Designing an antibody Fv against cytidine deaminase

The target was the CMP/dCMP-type deaminase domain of cytidine deaminase from Actinobacillus succinogenes: THADPLVQAAADAAEQAYAPYSRALSGVALQVGTQSITGRYAENAAFNPSFLPLQCALNYRRLSGLSDVPVSRIVMAESQGGLSHRSITEQLAHSYLGLEIEYFAL

The starting Fv, numbered sequentially along each chain (H: heavy, L: light; target residues unprefixed): VH: EVQLVESGGSVVQPGRALRLSCAASGIIINFFGMYWVRQAPGKGLEWLGYIKNFEGRTYYADSVKGRFTISRDNSKNTLYLQMNSLRIEDTAVYYCAKDVDELELFEHNDEVWGQGTTVTVSS VL: QSVLTQPRSVSGSPGQSVTISCTGTSSDVERYDFRSWYQQHPGKAPKFMIYDVSKRGSGVPDRFSGSKSGNTASLIISGLQAEDEADYYCSSVTSGDTLVFGGGTQLTVL

Predicted complex (target, then binder):
């Protein structure tokens, strides 16, 4: 557990990730104004795309009408020992939001 | 502008190996599913295989399974097709393609194909 | 024969409409997840036209449309123009983890 609620939210999202092939669990929590938004890794079969936690969270932010509300924090939590989503998530965070991620190992 | 440029096609003898490259610009290929298709002279399109975004699981057509391998080097933004045990019937133009993007986060929703690279297998 | 059957050729006059069919050879309609249509002019790479059965790619004229009924996908080209003369291919995912193309249809504009 974590004293920081956003870190806990990211960890909870990671534990709920769907990764039947890679077993790579990851989750993200965004601070969007006064609200938090989470995303979890979703690994889809064959010809259906897989989605990073940050992609899911950003899509939810957009669909919730919060695209004009700044993201102030990005927290990522991730399982260890296998395929890591850290580098590509950092790339997306930097390119799309101009932000660094706060990374936590599960 | 998204571009895919295949290279590595040549004339080779049966039984040999050849590695094709597909260099991408305008996208980060790790975000997308990618695939290879070939077209023999005067024939239709034949799907060869697919590599998943992120985790990189691969799928192959029965006609090439065990002989061809798809891989990706994310640091070079390049997709590869390793072709082993080449046969005369592998003679074709080889295309790489980026699958459609279903999320609006990226500006590049459309499927994109390269211009192709020609492999000729003859003795 | 291809898993997806297309007529070898179709023809039409400028301004007319044509339909190109793409039919799965199995009667099990759940076997086919129809995807896309491609246009190919001689000597050129295939051009992405339709995806997800009926959605047009960027810059594709609205006279191109797609539909599906049962195990048949259809490409409809209205208001035919000379530049539409080309080969057309459909595609489908089958059995969840393979993709197949139809055998192709040569469209002649007379």
């Amino acid at each position: 557990t974590h004293a920081d609620p956003l870190v806990q939210a990211a960890a909870d999202a990671a534990e709920q990730a769907y990764a039947p092939y890679s077993r790579a669990l990851s989750g993200v929590a965004l601070q969007v104004g006064t609200q938090s938004i989470t995303g979890r890794y979703a690994e889809n079969a064959a010809f259906n795309p897989s989605f990073l936690p940050l992609q899911c969270a950003l899509n939810y932010r957009r669909l919730s009408g919060l695209s004009d509300v700044p993201v102030s924090r990005i927290v990522m939590a991730e399982s260890q020992g296998g395929l890591s989503h850290r580098s590509i998530t950092e790339q997306l965070a930097h390119s799309y939001l101009g932000l660094e991620i706060e990374y936590f190992a599960l | 502008e998204v571009q895919l440029v295949e290279s590595g096609g040549s004339v080779v003898q049966p039984g040999r190996a050849l590695r094709l490259s597909c260099a991408a610009s305008g996208i980060i290929i790790n975000f997308f599913g990618m695939y290879w298709v070939r077209q023999a002279p005067g024939k239709g399109l034949e799907w060869l295989g697919y590599i998943k975004n992120f985790e990189g699981r691969t799928y192959y057509a029965d006609s090439v399974k065990g002989r061809f391998t798809i891989s990706r080097d994310n640091s070079k933004n390049t997709l590869y097709l390793q072709m082993n045990s080449l046969r005369i019937e592998d003679t074709a133009v080889y295309y790489c393609a980026k699958d459609v993007d279903e999320l609006e986060l990226f500006e590049h929703n459309d499927e994109v194909w390269g211009q192709g690279t020609t492999v000729t297998v003859s003795s | 024969q291809s898993v997806l059957t297309q007529p070898r050729s179709v023809s039409g006059s400028p301004g007319q409409s044509v339909t190109i069919s793409c039919t799965g050879t199995s009667s099990d309609v759940e076997r086919y997840d129809f995807r896309s249509w491609y246009q190919q002019h001689p000597g050129k790479a295939p051009k992405f036209m339709i995806y997800d059965v009926s959605k047009r790619g960027s810059g594709v004229p609205d006279r191109f449309s797609g539909s599906k009924s049962g195990n048949t996908a259809s490409l409809i080209i209205s208001g035919l123009q000379a530049e539409d003369e080309a080969d057309y291919y459909c595609s489908s995912v089958t059995s969840g983890d393979t993709l197949v193309f139809g055998g192709g249809t040569q469209l002649t504009v007379l």

All structures and binding outcomes here came from prediction, and none was measured.

If H:L103Q were made, binding would probably be about the same. In CDR-H3, leucine had rested against F51 and Q55. Glutamine still met F51 and used its amide to hydrogen-bond to Q55, apparently an even trade. The starting design remained the template, the best design so far and the basis for further edits.

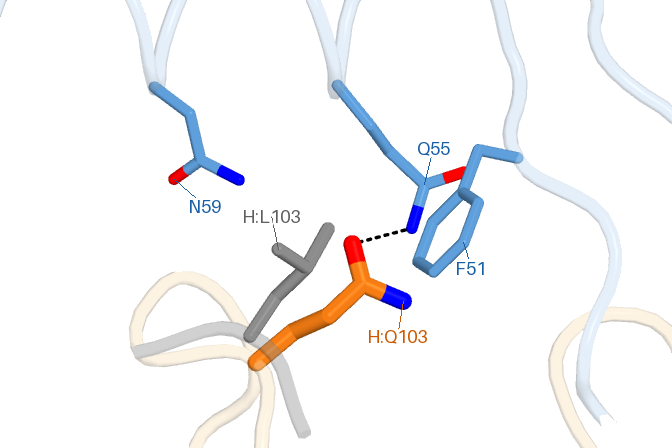
H:L103Q beside F51, Q55 and N59, with the old side chain gray, the new one orange and target residues blue. Here and below, any dashes link polar atoms that lie close in one sampled model; the text counts only contacts that most of the models share.

After H:F54D, the predicted affinity was far lower. This CDR-H2 phenylalanine had lain against the target loop at S50, F51 and L52, and with aspartate the Fv could not be placed reliably. A short, charged side chain was presumably a poor cover for that largely hydrophobic patch. The template kept phenylalanine.

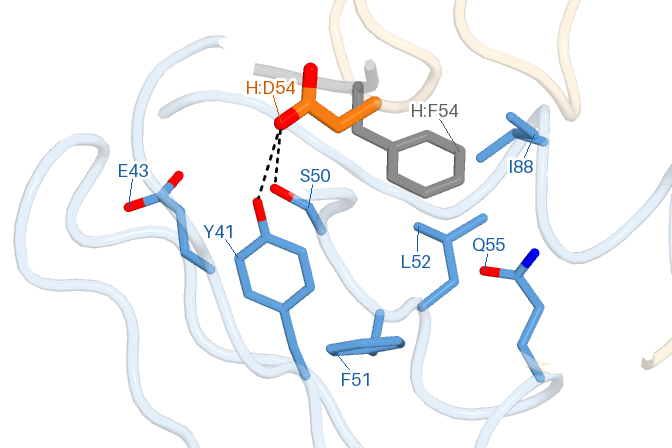
H:F54D with Y41, E43, S50, F51, L52, Q55 and I88.

Probably, H:N53H left the Fv binding much less tightly. The asparagine, also in CDR-H2, had sat against S50 and hydrogen-bonded to its backbone. No dependable complex emerged with histidine, whose ring may have been unable to reproduce the amide's fit. The edit was dropped.

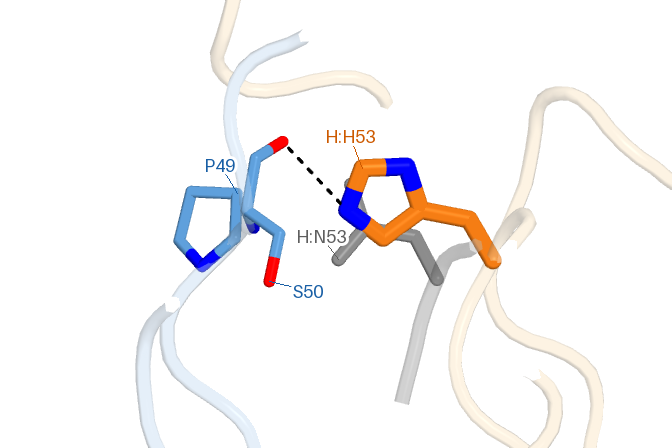
H:N53H near P49 and S50.

When H:N53K was introduced, the computed verdict was severe impairment. The binding mode became uncertain, so the lysine's contacts were unknown. Lysine can donate hydrogen bonds, but its long, charged side chain likely could not serve the S50 backbone as a compact, neutral amide had. Asparagine stayed.

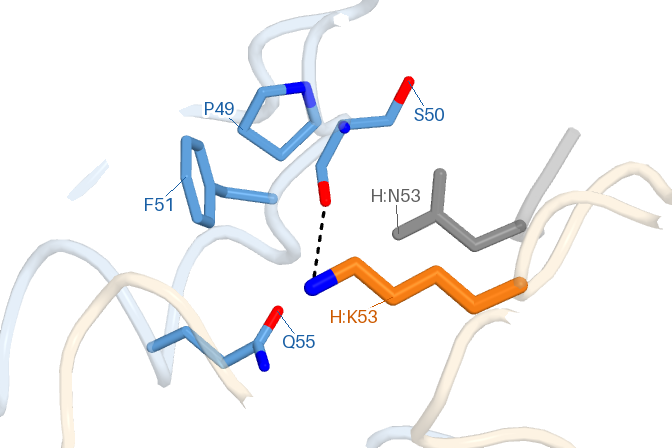
H:N53K with P49, S50, F51 and Q55.

Bearing H:Y50R, the Fv was predicted to bind far less strongly. The tyrosine at the start of CDR-H2 had enclosed F47 together with H:W47, L:V93 and L:L99. Arginine yielded no trustworthy structure, plausibly because it put a charge into the aromatic and aliphatic lining around that target ring. The template was unchanged.

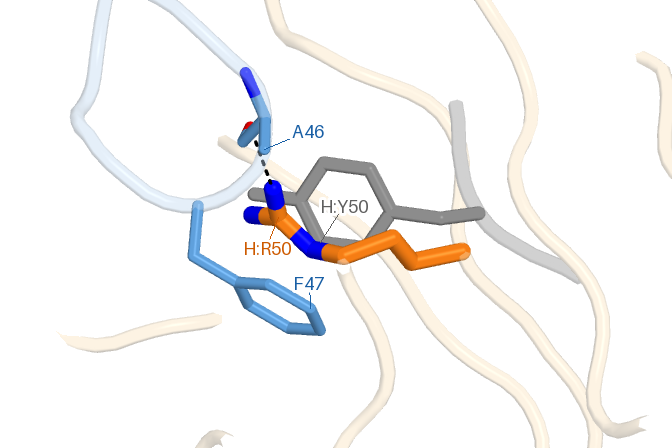
H:Y50R next to A46 and F47.

If H:F54Y were made, binding would probably be improved. Tyrosine kept the contacts with S50, F51 and L52, reached the helical residues Q55 and I88, and hydrogen-bonded to Q55. Elsewhere, H:N53 gained contact with P49 and H:L103 with N59. The likely advantage was a hydroxyl added without sacrificing the ring. This mutant became the template.

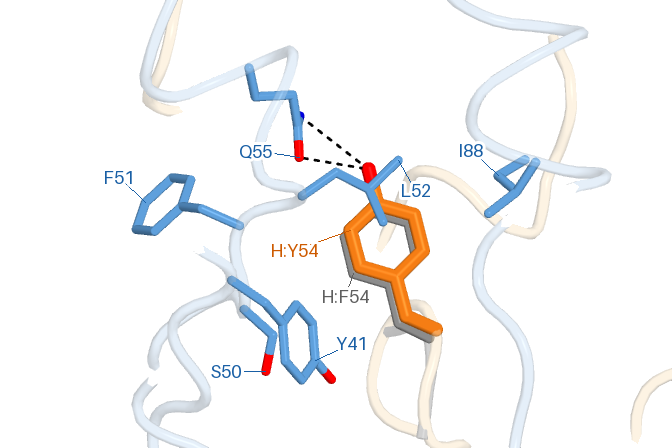
H:F54Y among Y41, S50, F51, L52, Q55 and I88.

After H:R57G + L:V93Y + L:G96S, the modelled affinity was much lower. H:R57 in CDR-H2 had leaned on Y21, while in CDR-L3 L:V93 had bordered F47 and L:G96 had grazed A46 and F47. The mutant had no reliable placement. Losing the arginine or crowding F47 could have been responsible, but the effects could not be separated. None of the edits was kept.

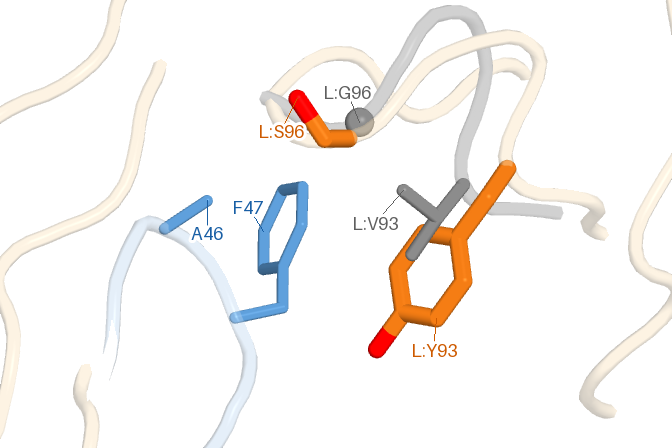
L:V93Y and L:G96S beside A46 and F47.

Probably, H:Y54H left the Fv binding far less tightly. Tyrosine had bridged the S50 to L52 loop and the helical Q55 and I88, whereas histidine gave no convincing complex. Taken with the aspartate result, this suggested a need for a larger, more hydrophobic ring. Tyrosine stayed.

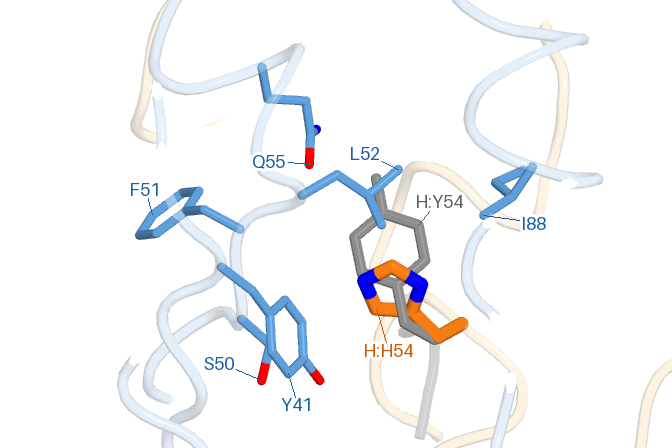
H:Y54H with Y41, S50, F51, L52, Q55 and I88.

When H:I28P + H:Y59P + H:L105A was introduced, the predicted verdict was heavy impairment. H:I28 in CDR-H1 had only brushed I88, Q91 and S95. H:Y59 in CDR-H2 had touched A46 and hydrogen-bonded to its backbone, and H:L105 in CDR-H3 had lain against Q55, L58 and Y96. Prolines constrain the backbone and alanine removes hydrophobic surface, but with the mutant's placement in doubt, no single cause stood out. The set was discarded.

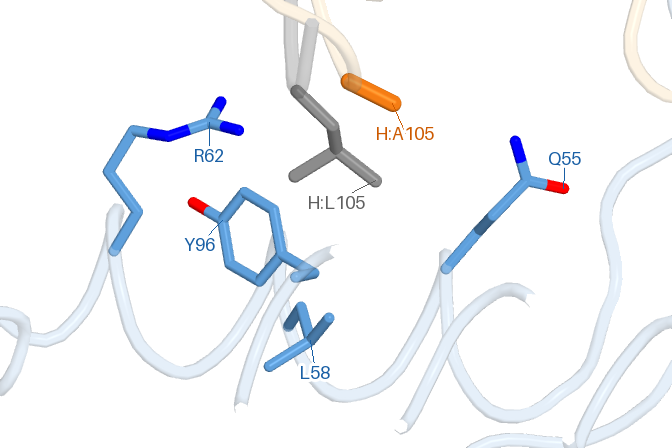
H:L105A, laid onto the template's pose, with Q55, L58, R62 and Y96.

Bearing H:F31W, the Fv was expected to bind less strongly. In CDR-H1, phenylalanine had fitted against a target helix at I88, Q91 and L92. Tryptophan kept I88 and L92 but lost Q91. H:L105 also exchanged Y96 for N59, H:N53 lost P49 and H:L103 lost N59, suggesting that the bulkier ring disturbed the wider fit. The template kept phenylalanine.

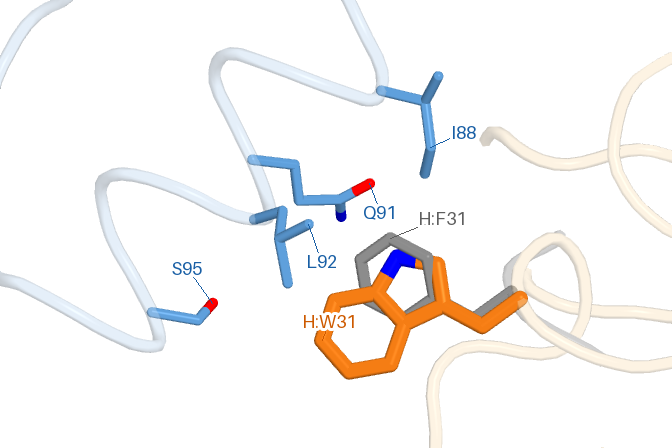
H:F31W against I88, Q91, L92 and S95.

If H:N53F + H:Y59E + H:L103A were made, binding would probably be badly compromised. The edits removed side chains that had hydrogen-bonded to the backbones of S50 and A46, along with a leucine touching F51, Q55 and N59. No credible complex was found. The earlier H:N53 mutants made that position a suspect, though the other edits may have contributed. All were left behind.

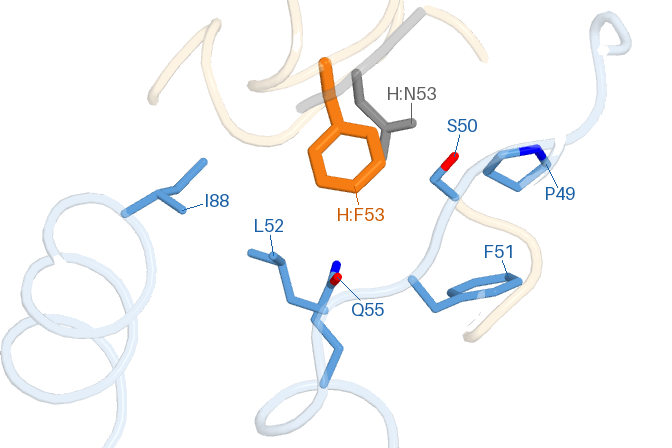
H:N53F with P49, S50, F51, L52, Q55 and I88.

After H:K52I, the computed affinity was far lower. This CDR-H2 lysine had lain along A46 and hydrogen-bonded to the backbone at N44, A46 and N48. An ammonium group suits a loop that presents carbonyl oxygens, and isoleucine has no side-chain donor, which may be why the Fv no longer settled into a clear position. Lysine was retained.

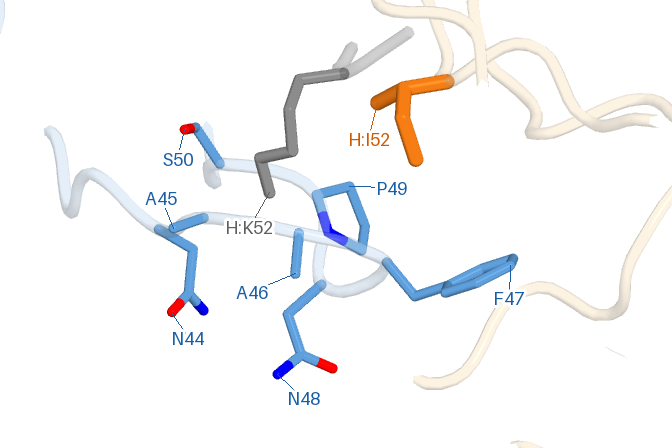
H:K52I beside the target loop from N44 to S50.

Probably, H:L105F left the Fv binding more tightly. Like leucine, phenylalanine met Q55, L58 and Y96, and its backbone now hydrogen-bonded to Y96. The neighboring H:F106 traded L92 for Y96, while H:L103 lost N59. The broader ring seemed to fill this helical surface better. The mutant became the template.

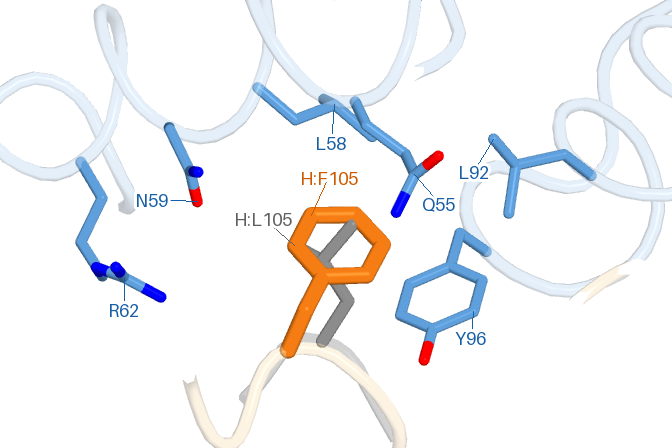
H:L105F among Q55, L58, N59, R62, L92 and Y96.

When H:I29L + H:L103Q + H:E107D was introduced, the predicted verdict was improvement. H:29 in CDR-H1 had no lasting target contact before or after. In CDR-H3, glutamine touched F51 as leucine had, and the shorter acid at H:107 gave up a marginal contact with Y96. Elsewhere, H:E55 gained a hydrogen bond to Y41. The edited residues' contacts did not explain the gain, and H:L103Q alone had been neutral in the starting design, so no single edit earned the credit. All three entered the template.

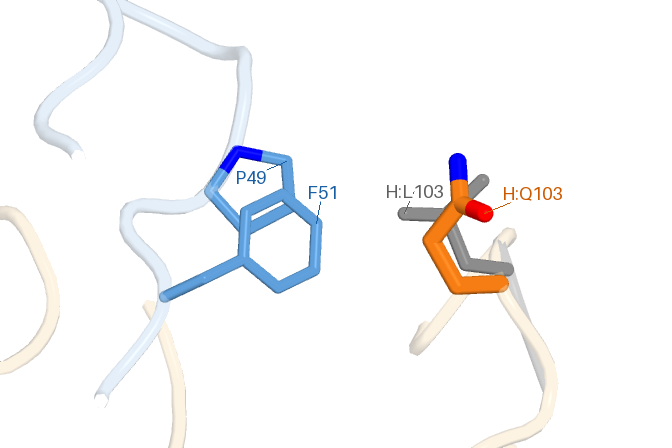
H:L103Q near P49 and F51.

Bearing H:N53D, the Fv was predicted to bind much less strongly. Asparagine had nestled against P49 and S50, whereas aspartate only skimmed them and lost the hydrogen bond to the S50 backbone. H:Y54 lost S50 and F51, and H:I28 lost Q91, although H:E55 picked up L83. Since aspartate has nearly the same shape but no side-chain donor, the neutral amide seemed to matter as well as the size. Asparagine stayed.

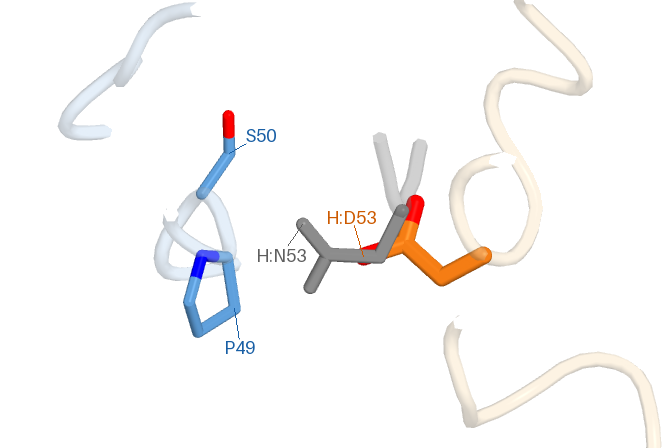
H:N53D next to P49 and S50.

If H:F31S were made, binding would probably be severely compromised. Serine scarcely reached I88 and L92, which phenylalanine had covered, and the adjacent H:N30 lost I88 too. With tryptophan apparently too bulky and serine too small and polar, phenylalanine looked well matched to this helix and was kept.

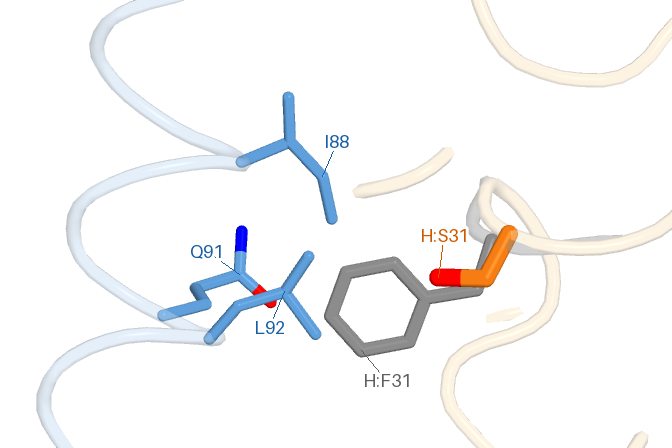
H:F31S with I88, Q91 and L92.

After H:K52N, the expected affinity was much lower. In this template, lysine had touched A46 and hydrogen-bonded to S50 and to the backbone at N44 and N48. Asparagine gave no well-defined complex. Like isoleucine, it lacked lysine's reach and positive charge, so polarity alone was apparently insufficient. The edit was rejected.

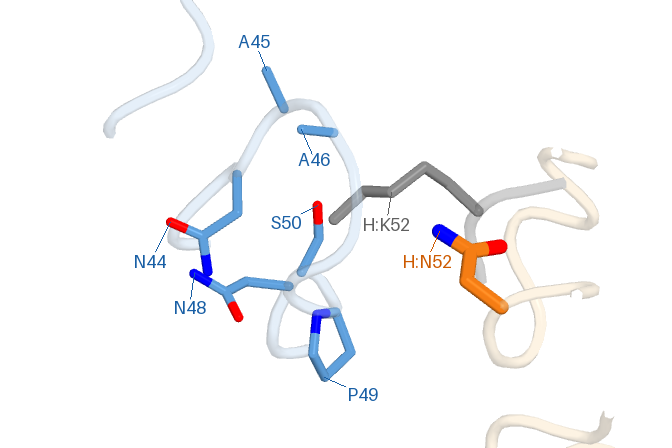
H:K52N beside N44, A45, A46, N48, P49 and S50.

Probably, H:K52L + H:E55K + L:D97E left the Fv binding far less tightly. In CDR-H2, H:E55 had hydrogen-bonded to Y41 and S50 despite lying near the like-charged E43, while L:D97 in CDR-L3 had only skirted A46 and F47. The mutant could not be placed with confidence. Losing H:K52 was a plausible cause, given the single edits there, so the value of reversing the charge near E43 remained unknown. The template stood.

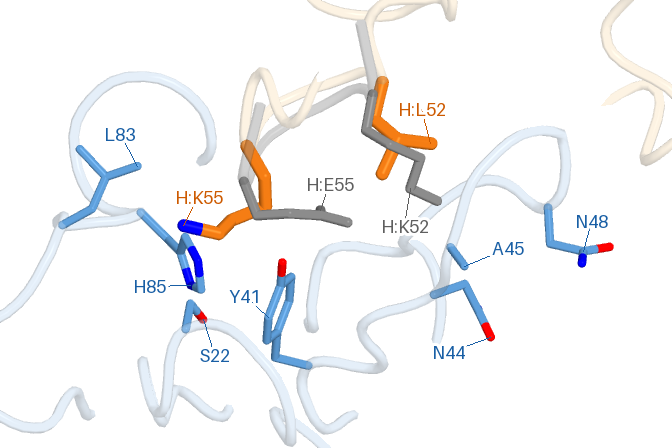
H:E55K and H:K52L with S22, Y41, N44, A45, N48, L83 and H85.

The best design overall carried H:I29L + H:F54Y + H:L103Q + H:L105F + H:E107D. It was predicted to bind far better than the starting Fv, with a confidently modelled interface: VH: EVQLVESGGSVVQPGRALRLSCAASGIILNFFGMYWVRQAPGKGLEWLGYIKNYEGRTYYADSVKGRFTISRDNSKNTLYLQMNSLRIEDTAVYYCAKDVDEQEFFDHNDEVWGQGTTVTVSS VL: QSVLTQPRSVSGSPGQSVTISCTGTSSDVERYDFRSWYQQHPGKAPKFMIYDVSKRGSGVPDRFSGSKSGNTASLIISGLQAEDEADYYCSSVTSGDTLVFGGGTQLTVL

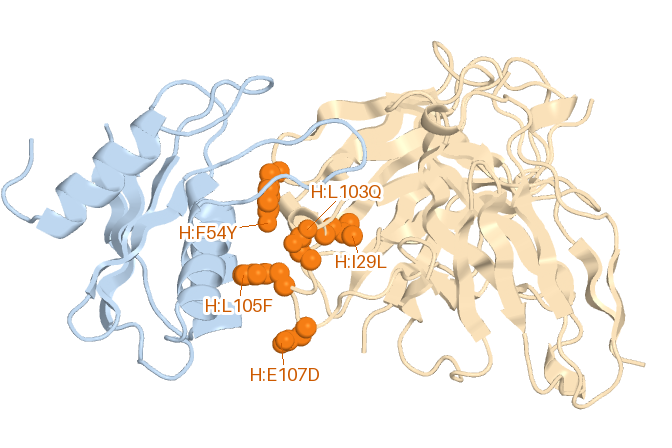
The final complex, with the target pale blue, the Fv pale orange and side chains that differ from the start as orange spheres.

Against this target, the predictions favored precise polar partners for the loop from N44 to S50: a long, positive lysine at H:52 and a compact, neutral amide at H:53. H:Y59 against the A46 backbone and H:E55 against Y41 and S50 extended that network, though neither was tested alone. Around it, they favored aromatic side chains: tyrosine at H:50 beside F47, tyrosine at H:54 to cover F51 and L52 while bonding to Q55, phenylalanine at H:31 against I88 and L92, and phenylalanine at H:105 against L58 and Y96. H:103 accepted either leucine or glutamine. The changes to avoid, by these predictions, were replacing H:K52 or H:N53, putting a charge at H:50, placing a smaller polar residue at H:54, and making H:31 either bulkier or much smaller.